Two exposed hydrophobic side chains, a leucine and a phenylalanine, sit among arginines, acidic residues and accessible backbone at this site on an anticodon-binding domain-containing protein from Verrucomicrobiota. A binder has to cover the nonpolar surface while compensating the nearby polar groups for the water they lose.

Target sequence: MFSPRFRIEHYAGNFPLWLAPDQVRVITLNDDEALINYAKPIVAELRANMVRVDADYSATPFKAKISNAEQLRIHTMLVIGGRDMEAGQVSVRLHHGGPQGAKPKAEVVAEILAAIKERRA

Starting binder, a helical miniprotein of 90 residues: DRKLVNETQEDLIDYQNELTDNYAYFIKTGNYGLKDFIMFAKDKRDLKKDRKKTLKELRKKGISKDDVDSIDMLFADALEQLSAILMVLS

The two are predicted to dock like this:
């Protein structure tokens, strides 16, 4: 498992999105197949646009998923519950900002791509 | 009960999203007064009580420590959001 510790110490572990070694993690509330199937196209679209994205579709309890992402300094977490799926939304969570609200999935993807392209802080 | 845990988590996430919308509205518009402060202060007190009651009932039902902790984290996050709203409204 790779972690460039010297880069983390330079930024105190608070990389801006465009520079973060691990930019986005898509996290399902549980391992329900419907949630996973909803999440996969989102991951694929981000990855196709060169976003460093992975996913946590496991049955692991939600707090443990969040704690793991925070320990790895994942900049942006896209949380997907059943109600998010039904509404075509994702719940956005930032490493240092916490919950940011629900947004349509297309809007979230566009905002992530724009933030990276513009090298936002 | 996995269904109970899932529904409780989704209720709290929905609430957090609502608080985010409220915060954004107050920051963007400045449209608030004493009535808003009183309402959210009551909401914060109510959520603290609901947190204690909910965790007690989940533990009584034998819900796993890990799932109880997940729900507790969501309560804590919502309480931080309410504190931020109250800071803006004060």
């Amino acid at each position: 498992m790779f972690s460039p510790r010297f880069r983390i110490e330079h930024y105190a572990g608070n990389f801006p999105l465009w520079l973060a070694p691990d930019q986005v993690r898509v996290i399902t509330l549980n391992d329900d197949e419907a949630l996973i199937n909803y999440a996969k196209p989102i991951v694929a679209e981000l990855r196709a646009n060169m976003v460093r994205v992975d996913a946590d579709y496991s049955a692991t309890p939600f707090k443990a998923k969040i704690s793991n992402a925070e320990q790895l300094r994942i900049h942006t977490m896209l949380v997907i519950g059943g109600r998010d799926m039904e509404a075509g939304q994702v719940s956005v969570r930032l490493h240092h900002g916490g919950p940011q609200g629900a947004k349509p999935k297309a809007e979230v993807v566009a905002e992530i791509l724009a933030a990276i392209k513009e090298r936002r802080a | 009960d996995r269904k109970l845990v899932n529904e409780t988590q989704e209720d709290l996430i929905d609430y957090q999203n609502e608080l985010t919308d409220n915060y954004a509205y107050f920051i963007k518009t400045g449209n608030y007064g004493l009535k808003d402060f009183i309402m959210f202060a009551k909401d914060k007190r109510d959520l603290k009580k609901d947190r204690k009651k909910t965790l007690k009932e989940l533990r009584k039902k034998g819900i796993s420590k890990d799932d109880v902790d997940s729900i507790d984290m969501l309560f804590a996050d919502a309480l931080e959001q309410l504190s931020a709203i109250l800071m803006v409204l004060s």

All structures and outcomes here are computed estimates of the interface and its quality, untested by experiment. The binder meets the target with helices 1 and 3. Each step changes binder residues in the template, meaning the best design so far, and is judged against that template.

## Step 1: positions 66, 67 and 77

The changes p.Asp66Gln, p.Asp67Thr and p.Asp77Val remove acidic groups from helix 3. In the template, Asp66 rests against target Pro61, Asp67 grazes that proline, and Asp77 forms a salt bridge with target Arg93.

Computed binding goes down sharply, and the model finds no reliable placement for the binder. Valine cannot pair with arginine, which is a plausible cause, although the other changes may share the responsibility.

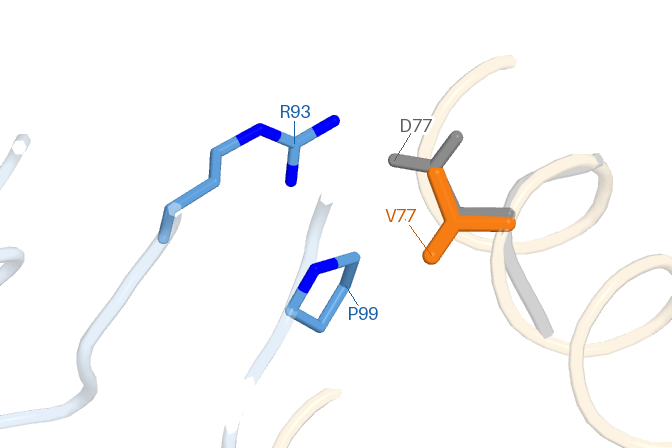
The p.Asp77Val change near target Arg93 and Pro99, overlaid on the template's pose, with the old side chain gray, the new one orange and target residues blue. Throughout, dashed lines are the polar contacts of just the one model drawn; the text counts only contacts that most of the models share.

## Step 2: positions 13 and 69

Here p.Ile13Tyr on helix 1 accompanies p.Asp69Glu on helix 3. Ile13 lies against target Leu29, while Asp69 only brushes target Lys63.

The variant ranks far worse, and its docking is uncertain. The change at 69 preserves the charge at a marginal contact, so suspicion falls more on the tyrosine, whose ring may be too large for the space beside Leu29.

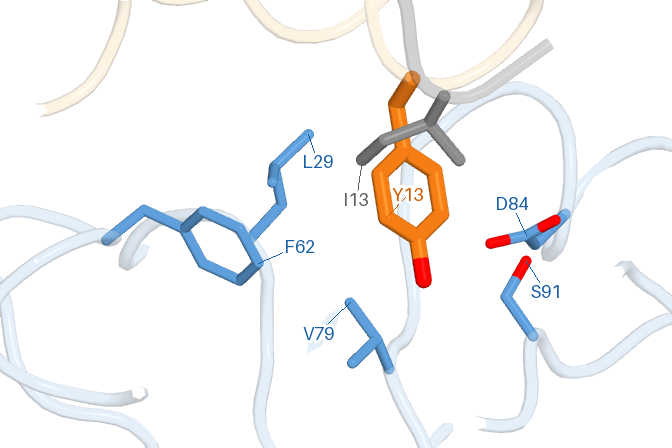
The p.Ile13Tyr change among target Leu29, Phe62, Val79, Asp84 and Ser91.

## Step 3: positions 69 and 77

This step pairs p.Asp69Gly with p.Asp77Val on helix 3, replacing the aspartate that skims target Lys63 and the one that bridges to target Arg93.

The modelled interaction gets weaker, with no dependable pose. The drop is smaller than in step 1, but both variants carry Val77, which suggests that Arg93 needs an acidic partner. Glycine may also loosen the helix.

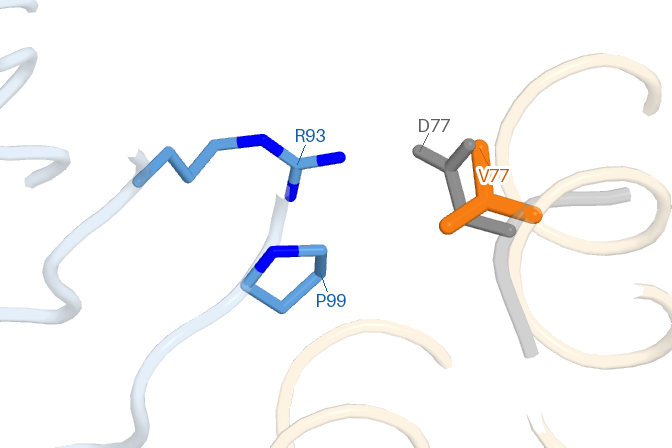
The p.Asp77Val change beside target Arg93 and Pro99.

## Step 4: position 11

The only change is p.Asp11Tyr on helix 1. Asp11 forms a salt bridge with target Arg83, as do binder Glu10 and Asp14.

By the model, this design is less likely to bind, and its contacts cannot be assigned with confidence. The neighbouring acids apparently do not make up for a bulky, neutral ring in place of this carboxylate.

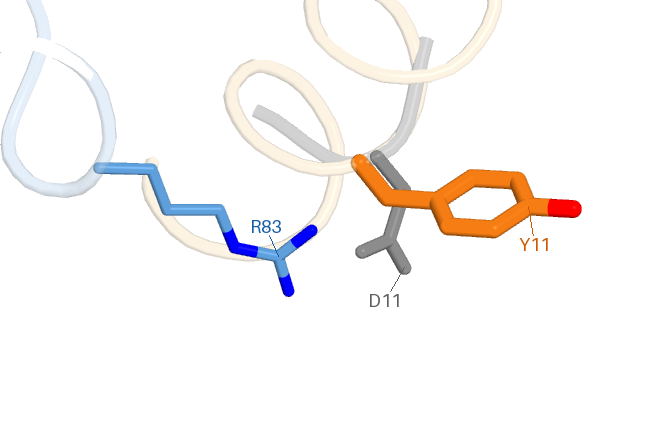
The p.Asp11Tyr change next to target Arg83.

## Step 5: positions 2 and 7

Near the start of helix 1, p.Arg2Pro comes with p.Glu7Ile. Both original residues make only glancing contact, Arg2 with target Ala59 and Glu7 with target Arg83.

The result is expected to be a much weaker binder and has no settled position on the target. Such light contacts do not explain the size of the loss. Proline may alter the start of the helix, or the missing acid may reduce attraction to Arg83.

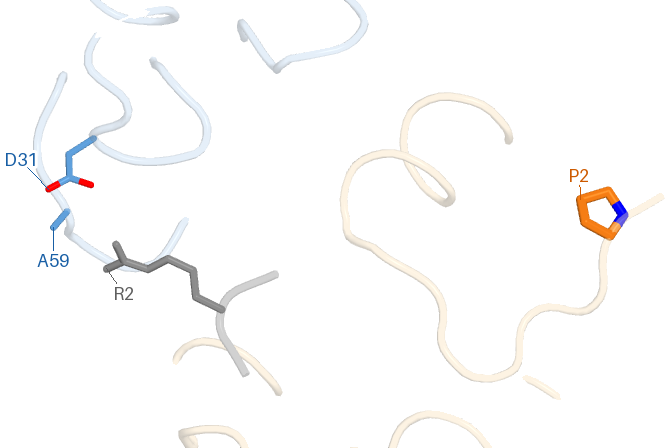
The p.Arg2Pro change, overlaid on the template's pose, with target Asp31 and Ala59.

## Step 6: positions 66 and 69

Helix 3 receives p.Asp66Ile and p.Asp69Arg. Asp66 sits against target Pro61, and Asp69 just reaches target Lys63.

This design ranks much worse and yields no trustworthy complex. Charge is a possible reason: two acids disappear and a positive group arrives near the target's lysine. The separate effects are unknown.

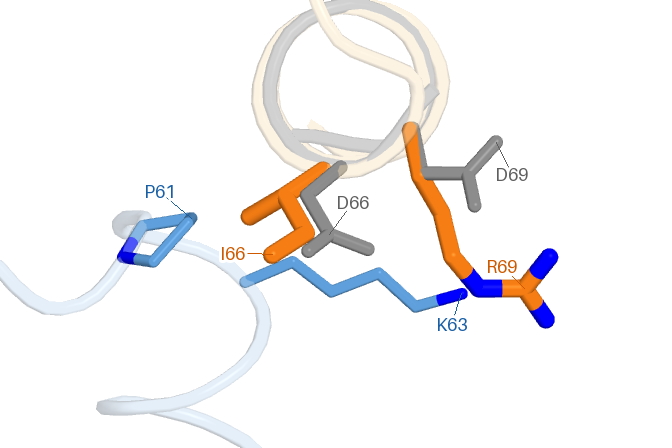
The p.Asp66Ile and p.Asp69Arg changes, overlaid on the template's pose, with target Pro61 and Lys63.

## Step 7: position 9

The change p.Gln9Trp puts an aromatic side chain on helix 1, where glutamine lightly touches target Leu29 and Phe62.

Computed binding falls a long way, leaving the pose unresolved. Although both target residues are hydrophobic, the broad, rigid indole probably cannot fit beside them without displacing the helix.

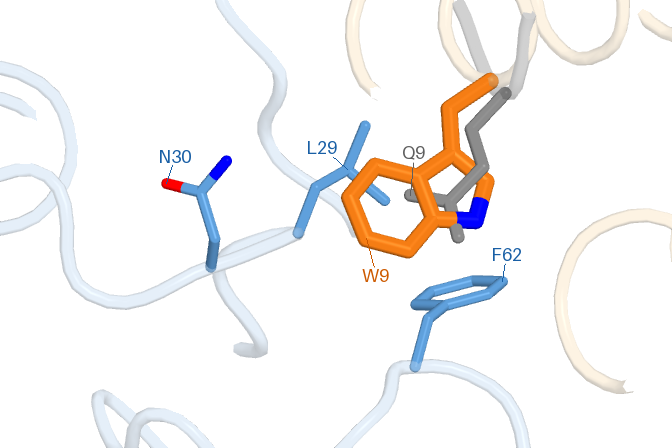
The p.Gln9Trp change with target Leu29, Asn30 and Phe62.

## Step 8: positions 17 and 74

This step combines p.Asn17Tyr on helix 1 with p.Leu74Met on helix 3. Asn17 lies against target Gly101 and Ala102 and hydrogen-bonds to target Ser91 and the Ala102 backbone. Leu74 contacts target Phe62.

The modelled interaction becomes far weaker, and no clear binding mode emerges. A small amide suits a close approach to the target's strands, and tyrosine is unlikely to reproduce that geometry. A cost from the methionine is also possible.

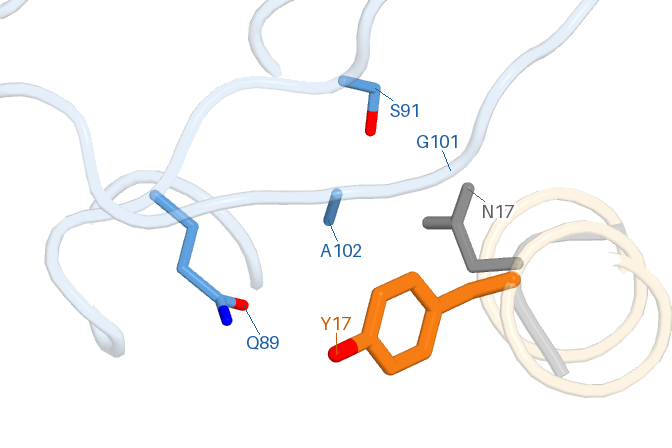
The p.Asn17Tyr change with target Gln89, Ser91, Gly101 and Ala102.

## Step 9: position 74

On its own, p.Leu74Val shortens the helix 3 side chain that leans on target Phe62.

The model rates the variant much less likely to bind and cannot place it reliably. Hydrophobic character alone seems insufficient here. Valine has less reach than leucine, and branching next to the backbone makes it a poorer helix former.

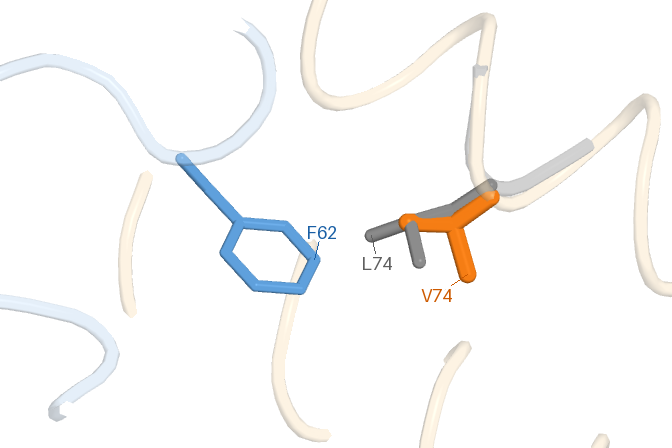
The p.Leu74Val change beside target Phe62.

## Step 10: position 9

With p.Gln9Met, a thioether side chain replaces the helix 1 amide that skims target Leu29 and Phe62.

Computed binding goes up, and Met9 enters the template. It now packs against both target residues, while binder Glu10 loses its packing with target Gly81, and binder Ser70 with target Lys63. Methionine is close to glutamine in length, nonpolar and flexible, so it can probably settle into a space that the tryptophan of step 7 cannot.

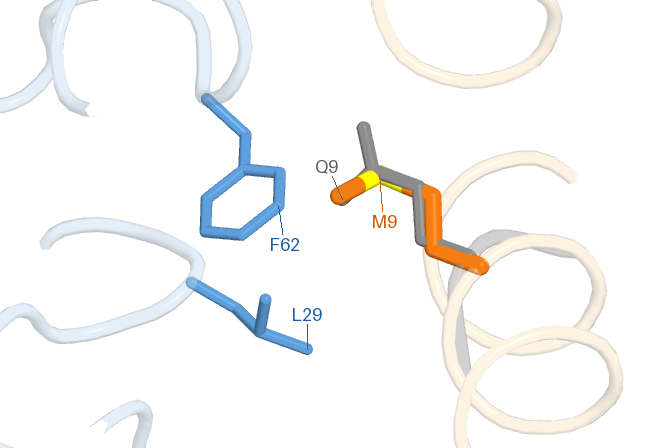
The p.Gln9Met change with target Leu29 and Phe62.

## Step 11: positions 13 and 73

The changes are p.Ile13Leu on helix 1 and p.Met73Ser on helix 3. Ile13 contacts target Leu29, and Met73 stretches across target Phe62, Lys63 and Ile66.

The design ranks far below the template, with its placement in doubt. Serine is too short and polar to cover the surface that methionine does, which is the likelier explanation, though leucine's different branching could matter too.

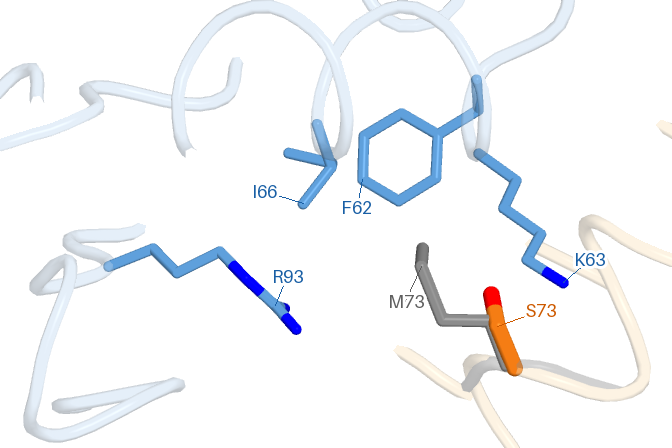
The p.Met73Ser change with target Phe62, Lys63, Ile66 and Arg93.

## Step 12: positions 9, 14 and 74

Here p.Met9Gln restores the starting residue, alongside p.Asp14Gly and p.Leu74Tyr. Met9 covers target Leu29 and Phe62, Asp14 pairs with target Arg83, and Leu74 also meets Phe62.

A much weaker binder is expected, and the model offers no firm pose. The reversion undoes the gain of step 10. In addition, glycine cannot form a salt bridge and tyrosine may crowd Phe62, but their shares cannot be separated.

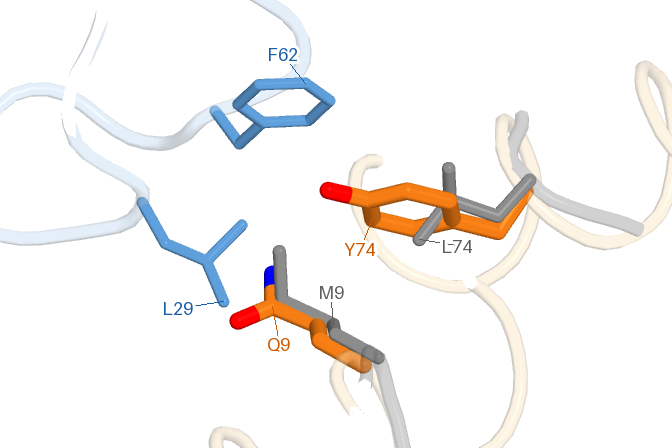
The p.Met9Gln and p.Leu74Tyr changes with target Leu29 and Phe62.

## Step 13: positions 10 and 70

This step introduces p.Glu10Leu and p.Ser70Tyr. On helix 1, Glu10 touches target Leu29 and Arg83, forms a salt bridge with the latter, and hydrogen-bonds to the backbone of target Gly82 and Arg83. On helix 3, Ser70 hydrogen-bonds to the backbone of target Phe62 and Lys63.

Computed binding drops steeply, and no new contacts can be trusted. Both original residues meet the beginning of a target helix, where backbone NH groups typically need partners. Leucine has no acceptor on its side chain, and tyrosine's hydroxyl probably lies too far out.

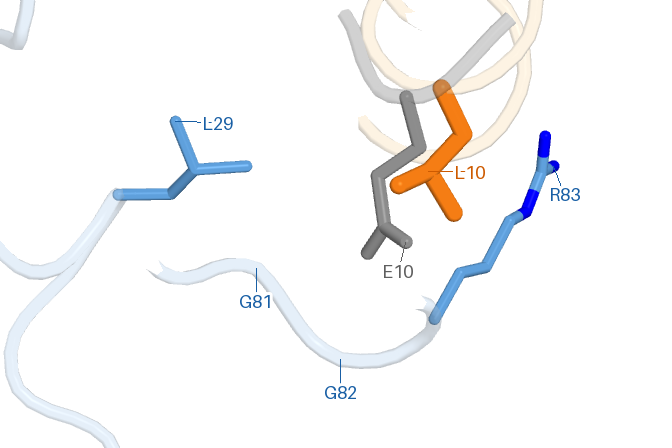
The p.Glu10Leu change, overlaid on the template's pose, with target Leu29, Gly81, Gly82 and Arg83.

## Step 14: positions 10 and 70

The same positions now receive p.Glu10Tyr and p.Ser70Thr, replacing the side chains that bond to the target backbone at Gly82 and Arg83 and at Phe62 and Lys63, respectively.

The modelled interaction gets much weaker, without a well-defined complex. Threonine retains a hydroxyl, so exchanging the carboxylate for a large ring looks the more damaging change. Threonine's extra methyl could still obstruct a close approach.

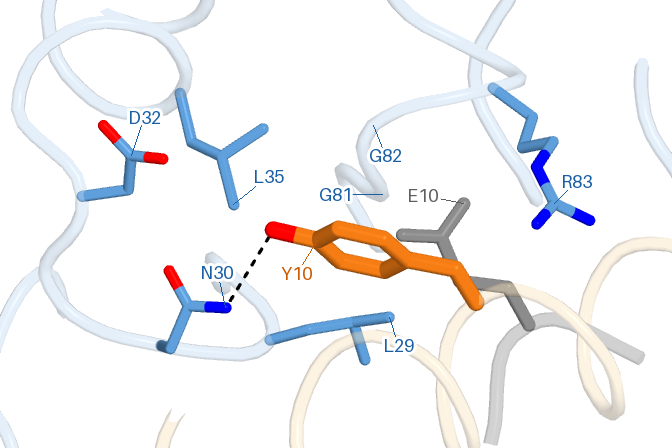
The p.Glu10Tyr change with target residues including Leu29, Asn30, Gly82 and Arg83.

## Step 15: positions 20, 24 and 39

Helix 1 takes p.Thr20Ala and p.Ala24Arg, and helix 2 takes p.Met39Arg. Thr20 rests on target Gln100 and Gly101, whereas Ala24 and Met39 have no persistent contact with the target.

This design ranks far better, and all three changes join the template. Arg24 hydrogen-bonds to the Gln100 backbone, Ala20 keeps only the Gln100 contact, and Arg39 finds no steady target partner. Binder Asp77 loses a contact with target Pro99. The long arginine at 24 plausibly extends the interface, and alanine may favor the helix, but none of the changes is tested alone.

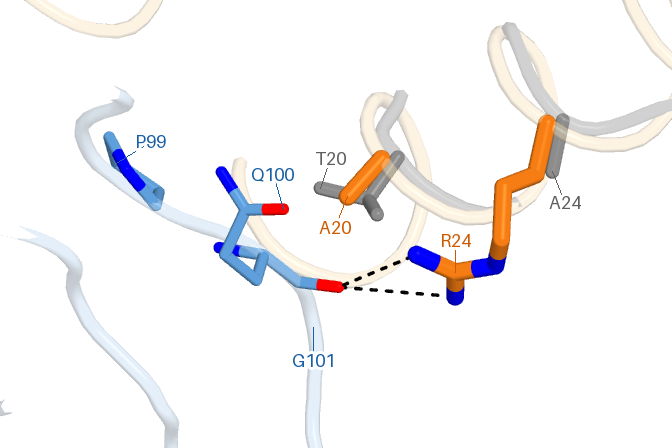
The p.Thr20Ala and p.Ala24Arg changes with target Pro99, Gln100 and Gly101.

## Step 16: positions 10, 11 and 81

The changes p.Glu10His and p.Asp11Tyr come with p.Gln81Met on helix 3. Glu10 and Asp11 both pair with target Arg83, and Glu10 also touches target Leu29 and bonds to the target backbone at Gly82 and Arg83. Binder Gln81 lies against target Pro99.

By the model, binding is far less likely, and the pose is unreliable. Tyr11 is already unfavorable alone in step 4, and removing the adjacent acid probably compounds the loss. The effect of Met81 is unknown.

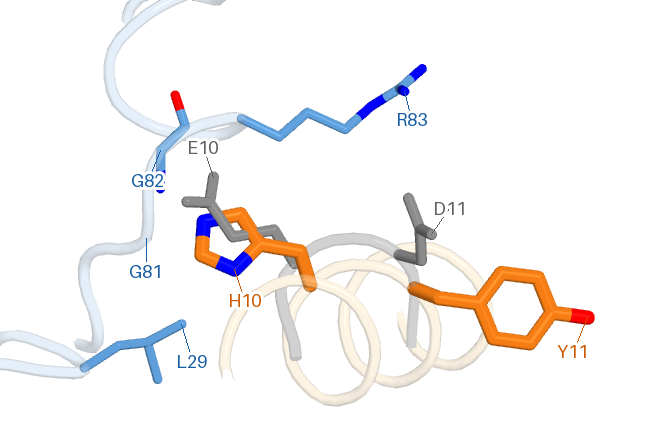
The p.Glu10His and p.Asp11Tyr changes with target Leu29, Gly81, Gly82 and Arg83.

## Step 17: positions 10 and 77

One acid shortens through p.Glu10Asp, and another lengthens through p.Asp77Glu. Glu10 engages target Leu29, Gly82 and Arg83, while Asp77 bridges to target Arg93.

The modelled interaction gets stronger, so both changes are kept. Asp10 retains the hydrogen bond to the Gly82 backbone and still lies against Arg83, but gives up the salt bridge and hydrogen bonds to that arginine and the Leu29 contact. Glu77 maintains the Arg93 salt bridge, and binder Asp14 now sits near the like-charged target Asp84. These contacts do not explain the gain. The new lengths may simply let the two helices seat more comfortably.

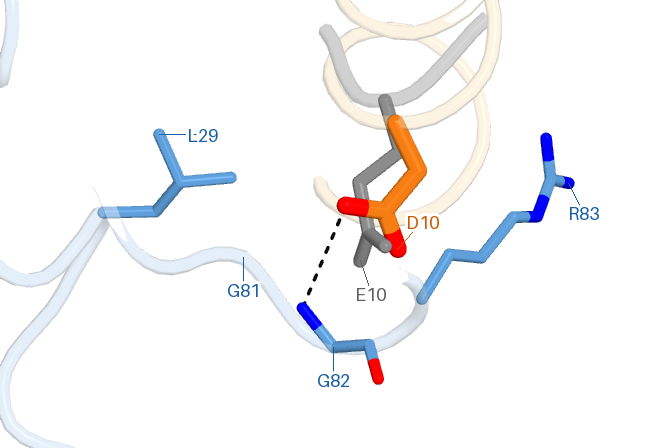
The p.Glu10Asp change with target Leu29, Gly81, Gly82 and Arg83.

## Step 18: positions 16, 17 and 70

Polar residues become nonpolar through p.Gln16Ile, p.Asn17Ile and p.Ser70Met. Gln16 hydrogen-bonds to target Arg93 and touches target Pro99. Asn17 bonds to target Ser91 and lies on target Gly101 and Ala102, while Ser70 bonds to the target backbone at Phe62 and Lys63.

Computed binding goes down greatly, with no convincing pose, and the template stands. None of the new side chains can replace those hydrogen bonds, so docking would probably bury polar target groups without partners.

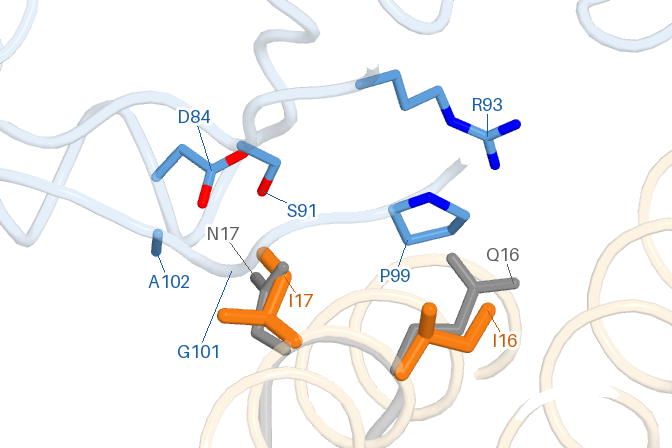
The p.Asn17Ile and p.Gln16Ile changes, overlaid on the template's pose, with target residues including Ser91, Arg93, Pro99 and Ala102.

## The resulting design

The best design is the one from step 17, which ranks far better than the start and has a confidently predicted interface. It carries p.Gln9Met, p.Glu10Asp, p.Thr20Ala, p.Ala24Arg, p.Met39Arg and p.Asp77Glu.

Final sequence: DRKLVNETMDDLIDYQNELADNYRYFIKTGNYGLKDFIRFAKDKRDLKKDRKKTLKELRKKGISKDDVDSIDMLFAEALEQLSAILMVLS

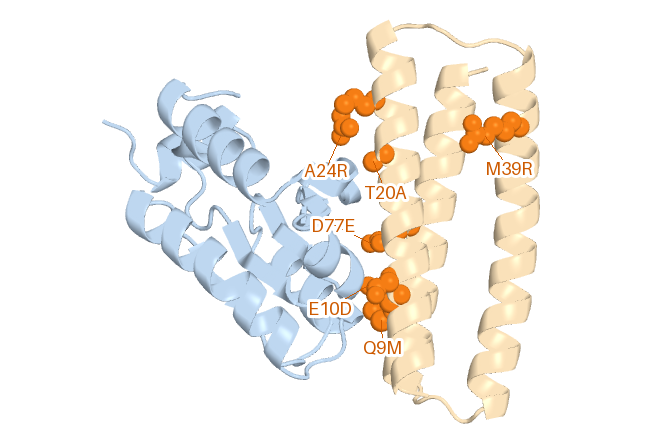
The whole final complex, with the target pale blue, the binder pale orange and side chains that differ from the start as orange spheres.

## What this target wants

The predictions favor medium-sized nonpolar side chains over target Leu29 and Phe62: methionine at binder positions 9 and 73, and isoleucine at 13. Leucine is preferred to valine at 74, although it is not among the final design's main contacts.

Around that patch, they favor acids at binder positions 10, 11 and 14, facing the target's Gly82 backbone and Arg83, and another at 77 for target Arg93. Binder Ser70 and Asn17 supply compact hydrogen-bonding groups, supported by binder Asn6 and Gln16, while binder Arg2 pairs with target Asp31 and binder Asp66 rests on target Pro61. Alanine at 20 and arginine at 24, both meeting target Gln100, are favored as a set with Arg39.

The predictions argue against introducing large aromatic rings on the contact face, shrinking its nonpolar side chains, or trading its acids and hydrogen-bonding groups for hydrophobic ones. The evidence is most direct at binder positions 9, 11 and 74, where single changes are tested, and elsewhere it rests on changes made together.